# Side-chain choices in a minibinder against an IrrE-like domain

This site asks a binder to satisfy an exposed strand backbone, cover nonpolar side chains and accommodate nearby glutamates and lysines, all at once. It belongs to an IrrE N-terminal-like domain-containing protein from Lactobacillales.

Target sequence: MNSYEVLLDEICSNINVVEAELFKATGLLGVYKEGKGIIIDKNMETDLKKTTLMEEYMHSKYTVGNILDQSSIENRKQELLARKYAYIELVPLDALIEAYSLGLTQYYEVADFLEVDIEFLWDATNYYKSTYGTMFQYKGVLIHFSNTITMEFK

Starting minibinder, 92 residues: NLGEGGTAHNPTDEKWLKLLKSFMNYAVELAKMYTEMVKSGADGLEEKLQDVKEAREALKQLLAMADGLSEEDTEQFKAAIDYLKKFIEENQ

Computed backbone of the complex, before any changes:
């Protein structure tokens, strides 16, 4: 089973997930509706399915109440929180260190190793940069996000 | 209608209904496309009929997720599902 299939199996034990021709029918790649479940587009590449599913699942955990205005400050906070936890879950710093130890420094190499779409990896690293800086220490490793992902071990 | 390939996170009940109706209309449109392909002698009939079958199954799953629809809207979705069932049976 690939990592998407593992994730789907785990999430389906908690919430309804339907794969359908969502994009062709609606123009959306994914939707989460409280009390109903998740719909994701069946034609997405596997890595994109994985990251889309995780994002919608995190919305199921961190989106509460009736959302009347998706541009409101509260909606934005909930969206950012769900994205944050999706990044941490699918692009943990420990996995970035593992990728580097295998000689992977290009974003496309790391995205392939993590089985996430490259746009999701970029967004996850941007989250880490905004939180910790473009160069920071984690578990004794100096991590640097630039046009590559590089590290210096102590 | 056509978005930018984004996502919708806990849409309002009104937006949720519009999404379900868009899917229902899409599924019915697949049947119309099949009919047009038969008339024009197009290739790919077997694949298109499979698309209709899969869309019908997804619509059934989506209806089960559609708690809170009016009785009229629920009947509309059920009628579409039944129509597609008969359509598939007639074209197998």
């Amino acid at each position: 089973m690939n990592s998407y299939e593992v994730l789907l199996d785990e999430i389906c034990s908690n919430i309804n997930v339907v794969e359908a021709e969502l994009f062709k029918a609606t123009g959306l790649l994914g939707v989460y509706k409280e009390g109903k479940g998740i719909i994701i587009d069946k034609n997405m590449e596997t890595d994109l399915k994985k990251t889309t599913l995780m994002e919608e699942y995190m919305h199921s955990k961190y989106t509460v109440g009736n959302i009347l205005d998706q541009s409101s400050i509260e909606n934005r906070k909930q969206e950012l929180l769900a994205r944050k936890y999706a990044y941490i879950e699918l692009v943990p710093l420990d996995a970035l260190i593992e990728a580097y130890s295998l000689g992977l420094t290009q974003y496309y190499e790391v995205a392939d190793f993590l089985e996430v779409d490259i746009e999701f990896l970029w967004d996850a690293t941007n989250y880490y940069k905004s939180t910790y800086g473009t160069m920071f220490q984690y578990k004794g490793v100096l991590i640097h996000f630039s046009n590559t992902i590089t590290m210096e071990f102590k | 209608n056509l978005g930018e390939g984004g996502t919708a996170h806990n849409p309002t009940d009104e937006k949720w209904l519009k999404l379900l109706k868009s899917f229902m209309n899409y599924a019915v449109e697949l049947a119309k496309m099949y009919t047009e392909m038969v008339k024009s002698g197009a290739d790919g009939l077997e694949e298109k009929l499979q698309d209709v079958k899969e869309a019908r199954e997804a619509l059934k799953q989506l209806l089960a997720m559609a708690d809170g629809l009016s009785e009229e809207d629920t009947e509309q979705f059920k009628a579409a599902i039944d129509y597609l069932k008969k359509f598939i049976e007639e074209n197998q």

All structures and binding outcomes here are computed, and none has been tested by experiment. Each trial changes the incumbent, meaning the best binder design so far.

1. Is it true that the S22I variant and the incumbent bind about equally? No, the variant is predicted to bind far worse. Binder S22, in helix 2, only grazes target A25 and T26, and with isoleucine no reliable pose emerges. A branched, nonpolar side chain may fit poorly here.

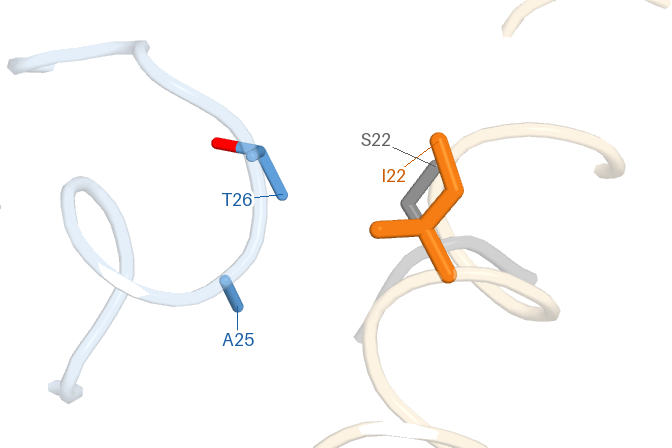
S22I beside target A25 and T26, with the old side chain gray, the new one orange and target residues blue. Dashes in these pictures mark polar contacts in a single prediction; the text goes by what most predictions agree on, which may be fewer bonds.

2. Say we build G5F+S22I into the binder: gain, loss or no real difference? A large predicted loss. Binder G5, in helix 1, originally makes a backbone hydrogen bond with target G27, but the variant cannot be placed with confidence. S22I does that alone, so the effect of G5F is unknown.

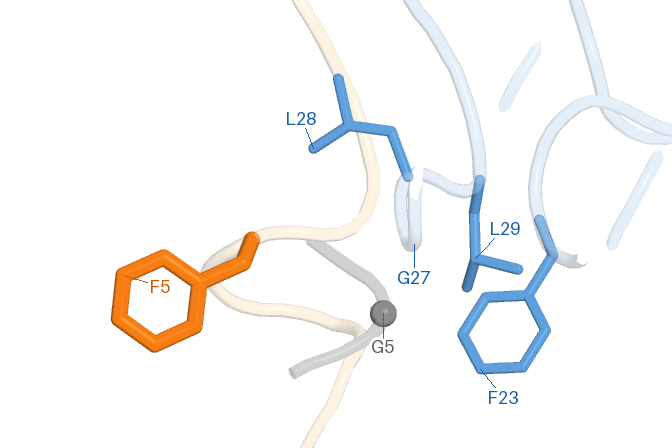
G5F near target F23, G27, L28 and L29, with the variant laid onto the earlier pose.

3. How should T7H rank against the incumbent? Above it in predicted binding, so T7H is carried forward. In the binder's strand, threonine rests against target G30 and E56, whereas histidine lies against T52 and hydrogen-bonds to E56. Giving that carboxylate a partner plausibly outweighs the lost backbone bond between binder G5 and target G27.

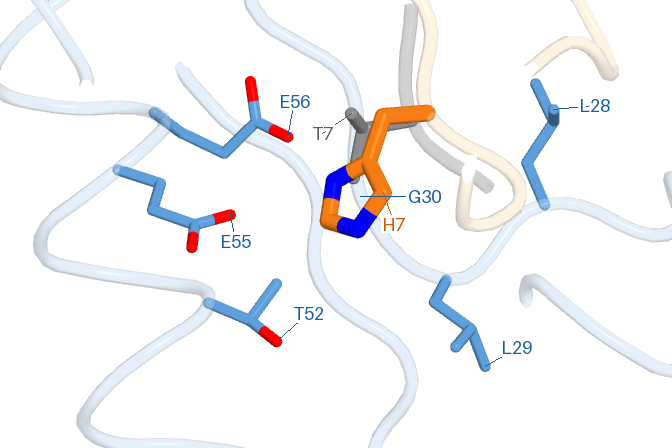
T7H among target L28, L29, G30, T52, E55 and E56.

4. Q61I leaves binding about the same: true or false? False; predicted binding is far worse. Both side chains contact target V18 from helix 3, so the local contacts do not explain the result. Elsewhere, binder P11 loses hold of target K33, and binder E54 approaches the like-charged target E21.

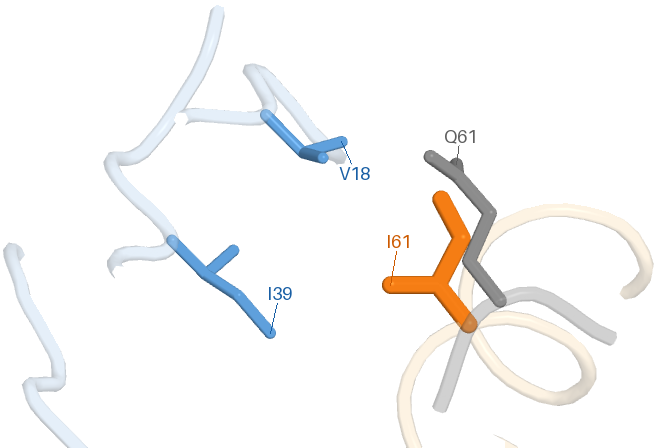
Q61I near target V18 and I39, with the old binder laid onto the new pose.

5. Suppose we introduce W16D: does binding rise, fall or hold? It is predicted to fall steeply. The helix 2 tryptophan spreads across target V31, K33, K36 and I39, while aspartate offers only a salt bridge to K33. An ion pair apparently cannot replace that broad nonpolar cover.

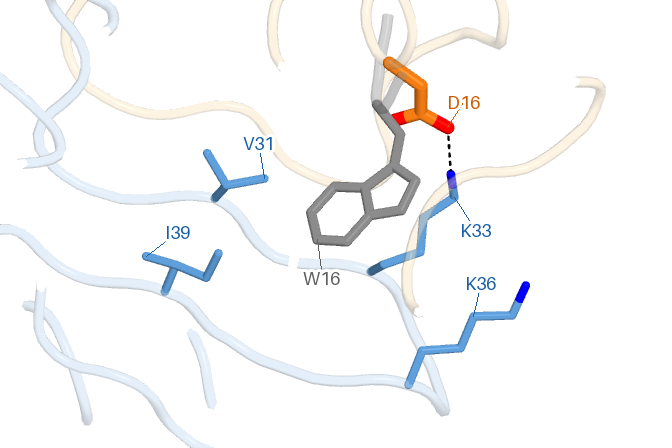
W16D facing target V31, K33, K36 and I39.

6. Where does S22I rank now that the incumbent carries T7H? Far below it in modelled binding. Serine's light touch on target A25 and T26 again gives way to an uncertain pose, suggesting that the altered strand cannot offset a poor fit in helix 2.

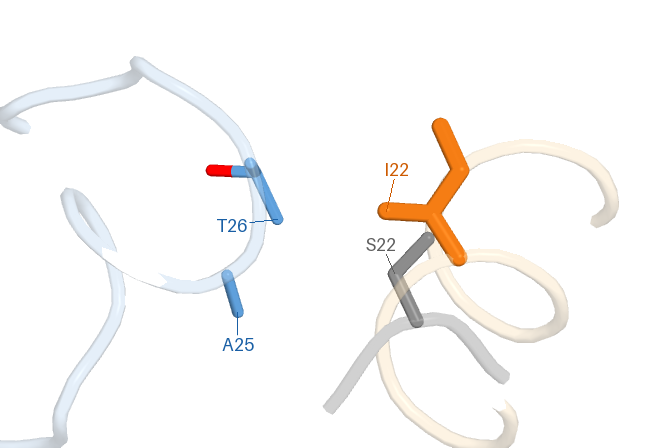
S22I next to target A25 and T26.

7. Do the H9S+Y26R variant and the incumbent bind about equally? No, the variant is expected to bind far worse. In the binder's strand, H9 hydrogen-bonds to target E56, H59 and E79, and serine keeps only H59. In helix 2, arginine loses tyrosine's contact with target E21 and puts positive charge near target K24. Either change could be responsible.

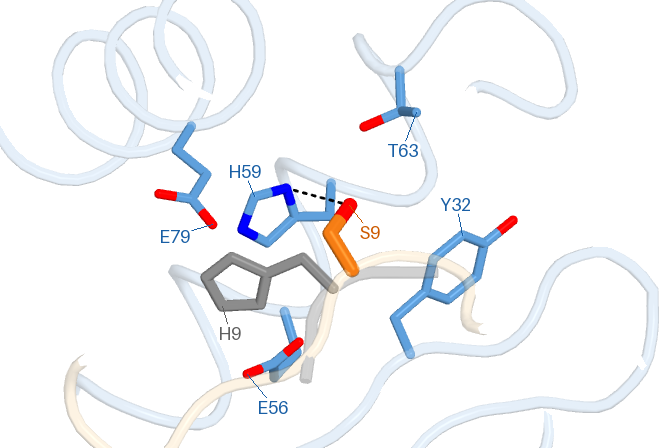
H9S with target Y32, E56, H59, T63 and E79.

8. Say we make L2N+S22Y: gain, loss or little difference? A predicted loss. Binder L2, in helix 1, sits against target G27 and L28, while asparagine merely brushes target L48. The new tyrosine does settle on target T26. Lost leucine packing may matter, but the two effects cannot be separated.

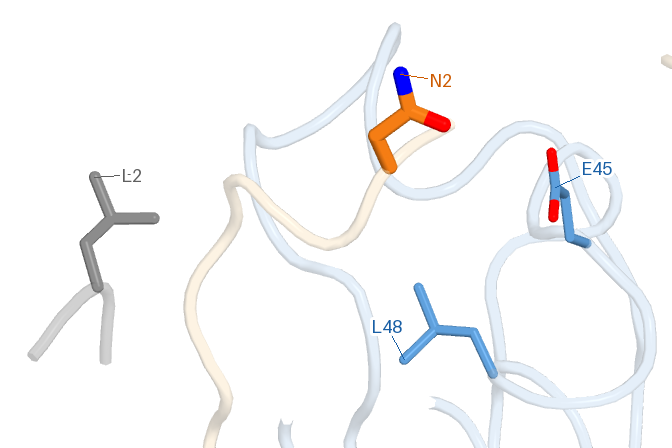
L2N near target E45 and L48, with the old binder laid onto the new pose.

9. How does G6R+F23V compare with the incumbent? It ranks higher in predicted binding, and both changes are kept. Arginine, in helix 1, retains glycine's backbone bond to target L29, adds one to target G30, and leans on target F23 and L29. Valine, in helix 2, keeps phenylalanine's contact with target A25 but gives up A20 and E21. Firmer backbone pairing may help, though neither change is tested alone.

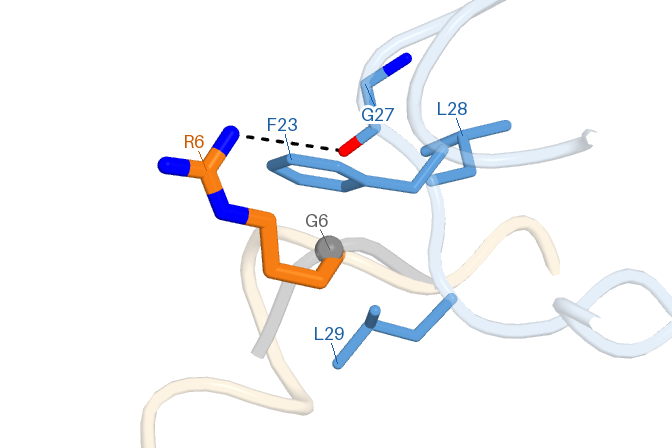
G6R alongside target F23, G27, L28 and L29.

10. W16K+L19V binds about as well as the incumbent: true or false? False; it is predicted to bind far worse. Binder W16 covers target V31, K33, K36 and I39, and its helix 2 neighbor L19 covers target T26, L28 and V31. The variant has no dependable pose, perhaps because a charge and a shorter side chain undo this hydrophobic cluster.

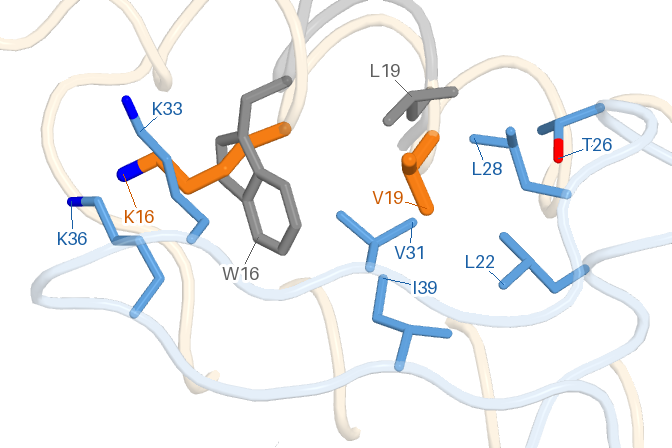
W16K+L19V laid onto the earlier pose, with target L22, T26, L28, V31, K33, K36 and I39.

11. If we introduce H9S+N10V, does binding improve, weaken or hold? It weakens greatly in the prediction. Serine trades histidine's side-chain bonds for backbone-mediated ones with target Y32 and E56. In the following loop, valine touches target Y32 and H59 but loses asparagine's hydrogen bonds to Y32 and E34. The pose shifts, suggesting that this polar network helps align the binder.

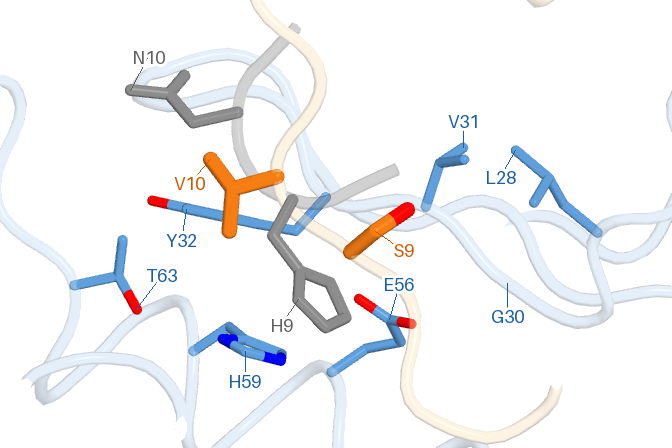
H9S+N10V among target L28, G30, V31, Y32, E56, H59 and T63.

12. Where should T12G stand relative to the incumbent? Far below it in computed binding. This loop threonine only skims target K33, and glycine makes no lasting contact. Binder P11 also loses target K33, and binder W16 loses target K36, so glycine's flexibility may unsettle its neighbors.

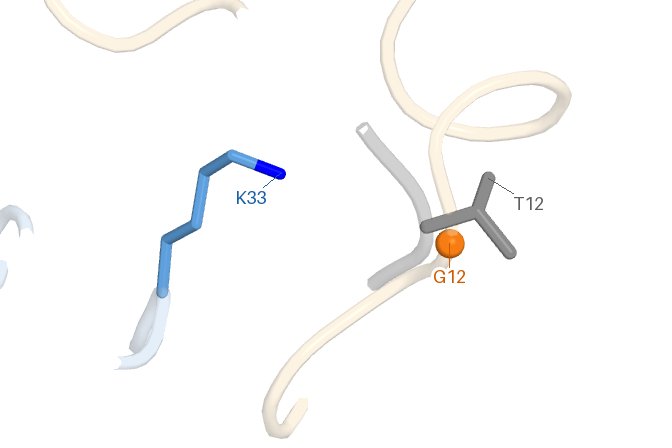
T12G beside target K33.

13. Is S22F+Y26K about equal to the incumbent? No, its predicted binding is far worse. In helix 2, serine now sits against target A25, yet phenylalanine only grazes A25 and T26. Lysine exchanges tyrosine's packing against target E21, K24 and A25 for a hydrogen bond to the K24 backbone. Together they probably seat the helix less snugly.

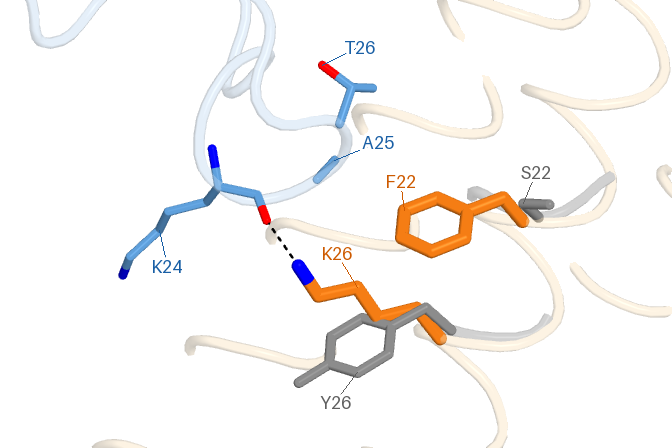
S22F+Y26K near target K24, A25 and T26, with the old binder laid onto the new pose.

14. Say we make R6K+L19Q: gain, loss or neither? A large predicted loss. Lysine keeps the backbone bonds to target L29 and G30 but lacks arginine's packing against target F23 and L29. Glutamine keeps target T26 but loses leucine's contacts with L28 and V31. Both changes shed nonpolar contact, a likely cause.

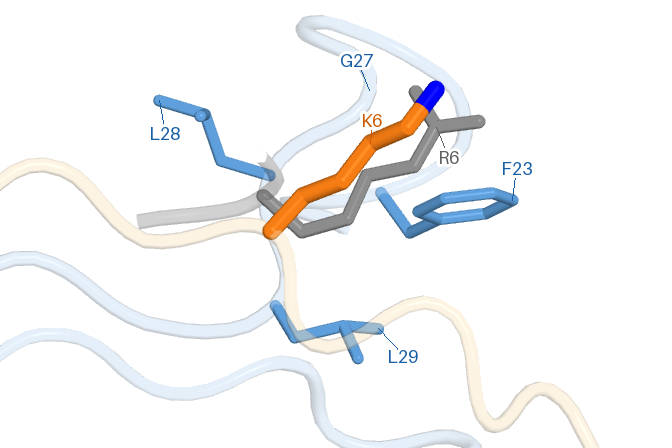
R6K alongside target F23, G27, L28 and L29.

15. How should T74V rank against the incumbent? About level in predicted binding, so the incumbent stays. Neither threonine nor valine at this helix 4 position makes steady contact with the target, which probably explains the indifference.

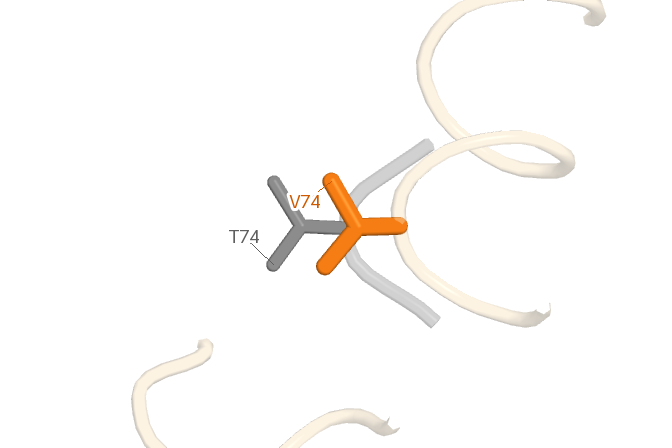
T74V, with no target residue close enough to draw.

The best design overall carries G6R+T7H+F23V. It has a confidently modelled interface and is predicted to bind far better than the start.

Final sequence: NLGEGRHAHNPTDEKWLKLLKSVMNYAVELAKMYTEMVKSGADGLEEKLQDVKEAREALKQLLAMADGLSEEDTEQFKAAIDYLKKFIEENQ

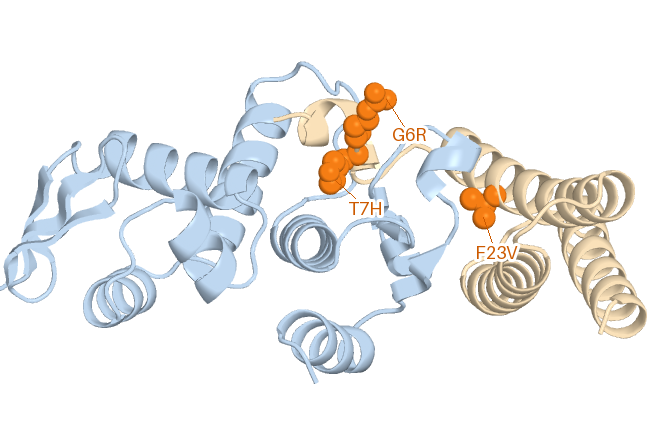
The final complex, with the target pale blue, the binder pale orange and side chains that differ from the start as orange spheres.

The predictions favor a binder whose positions 6, 8 and 10 pair with the backbone of target L29, G30 and Y32. Along this stretch they favor an arginine at 6 that covers target F23 and L29, histidines at 7 and 9 that hydrogen-bond to target E56, and an asparagine at 10 that bonds to target E34.

In helix 2, they favor broad hydrophobic side chains, W16 and L19, over target V31, with a small serine at 22, valine at 23 and an aromatic Y26 around target A25. Several of these preferences rest on paired changes. The predictions argue against charge at binder position 16, a shorter or polar residue at 19, isoleucine at 22 or 61, a basic residue at 26, serine at 9 and glycine at 12.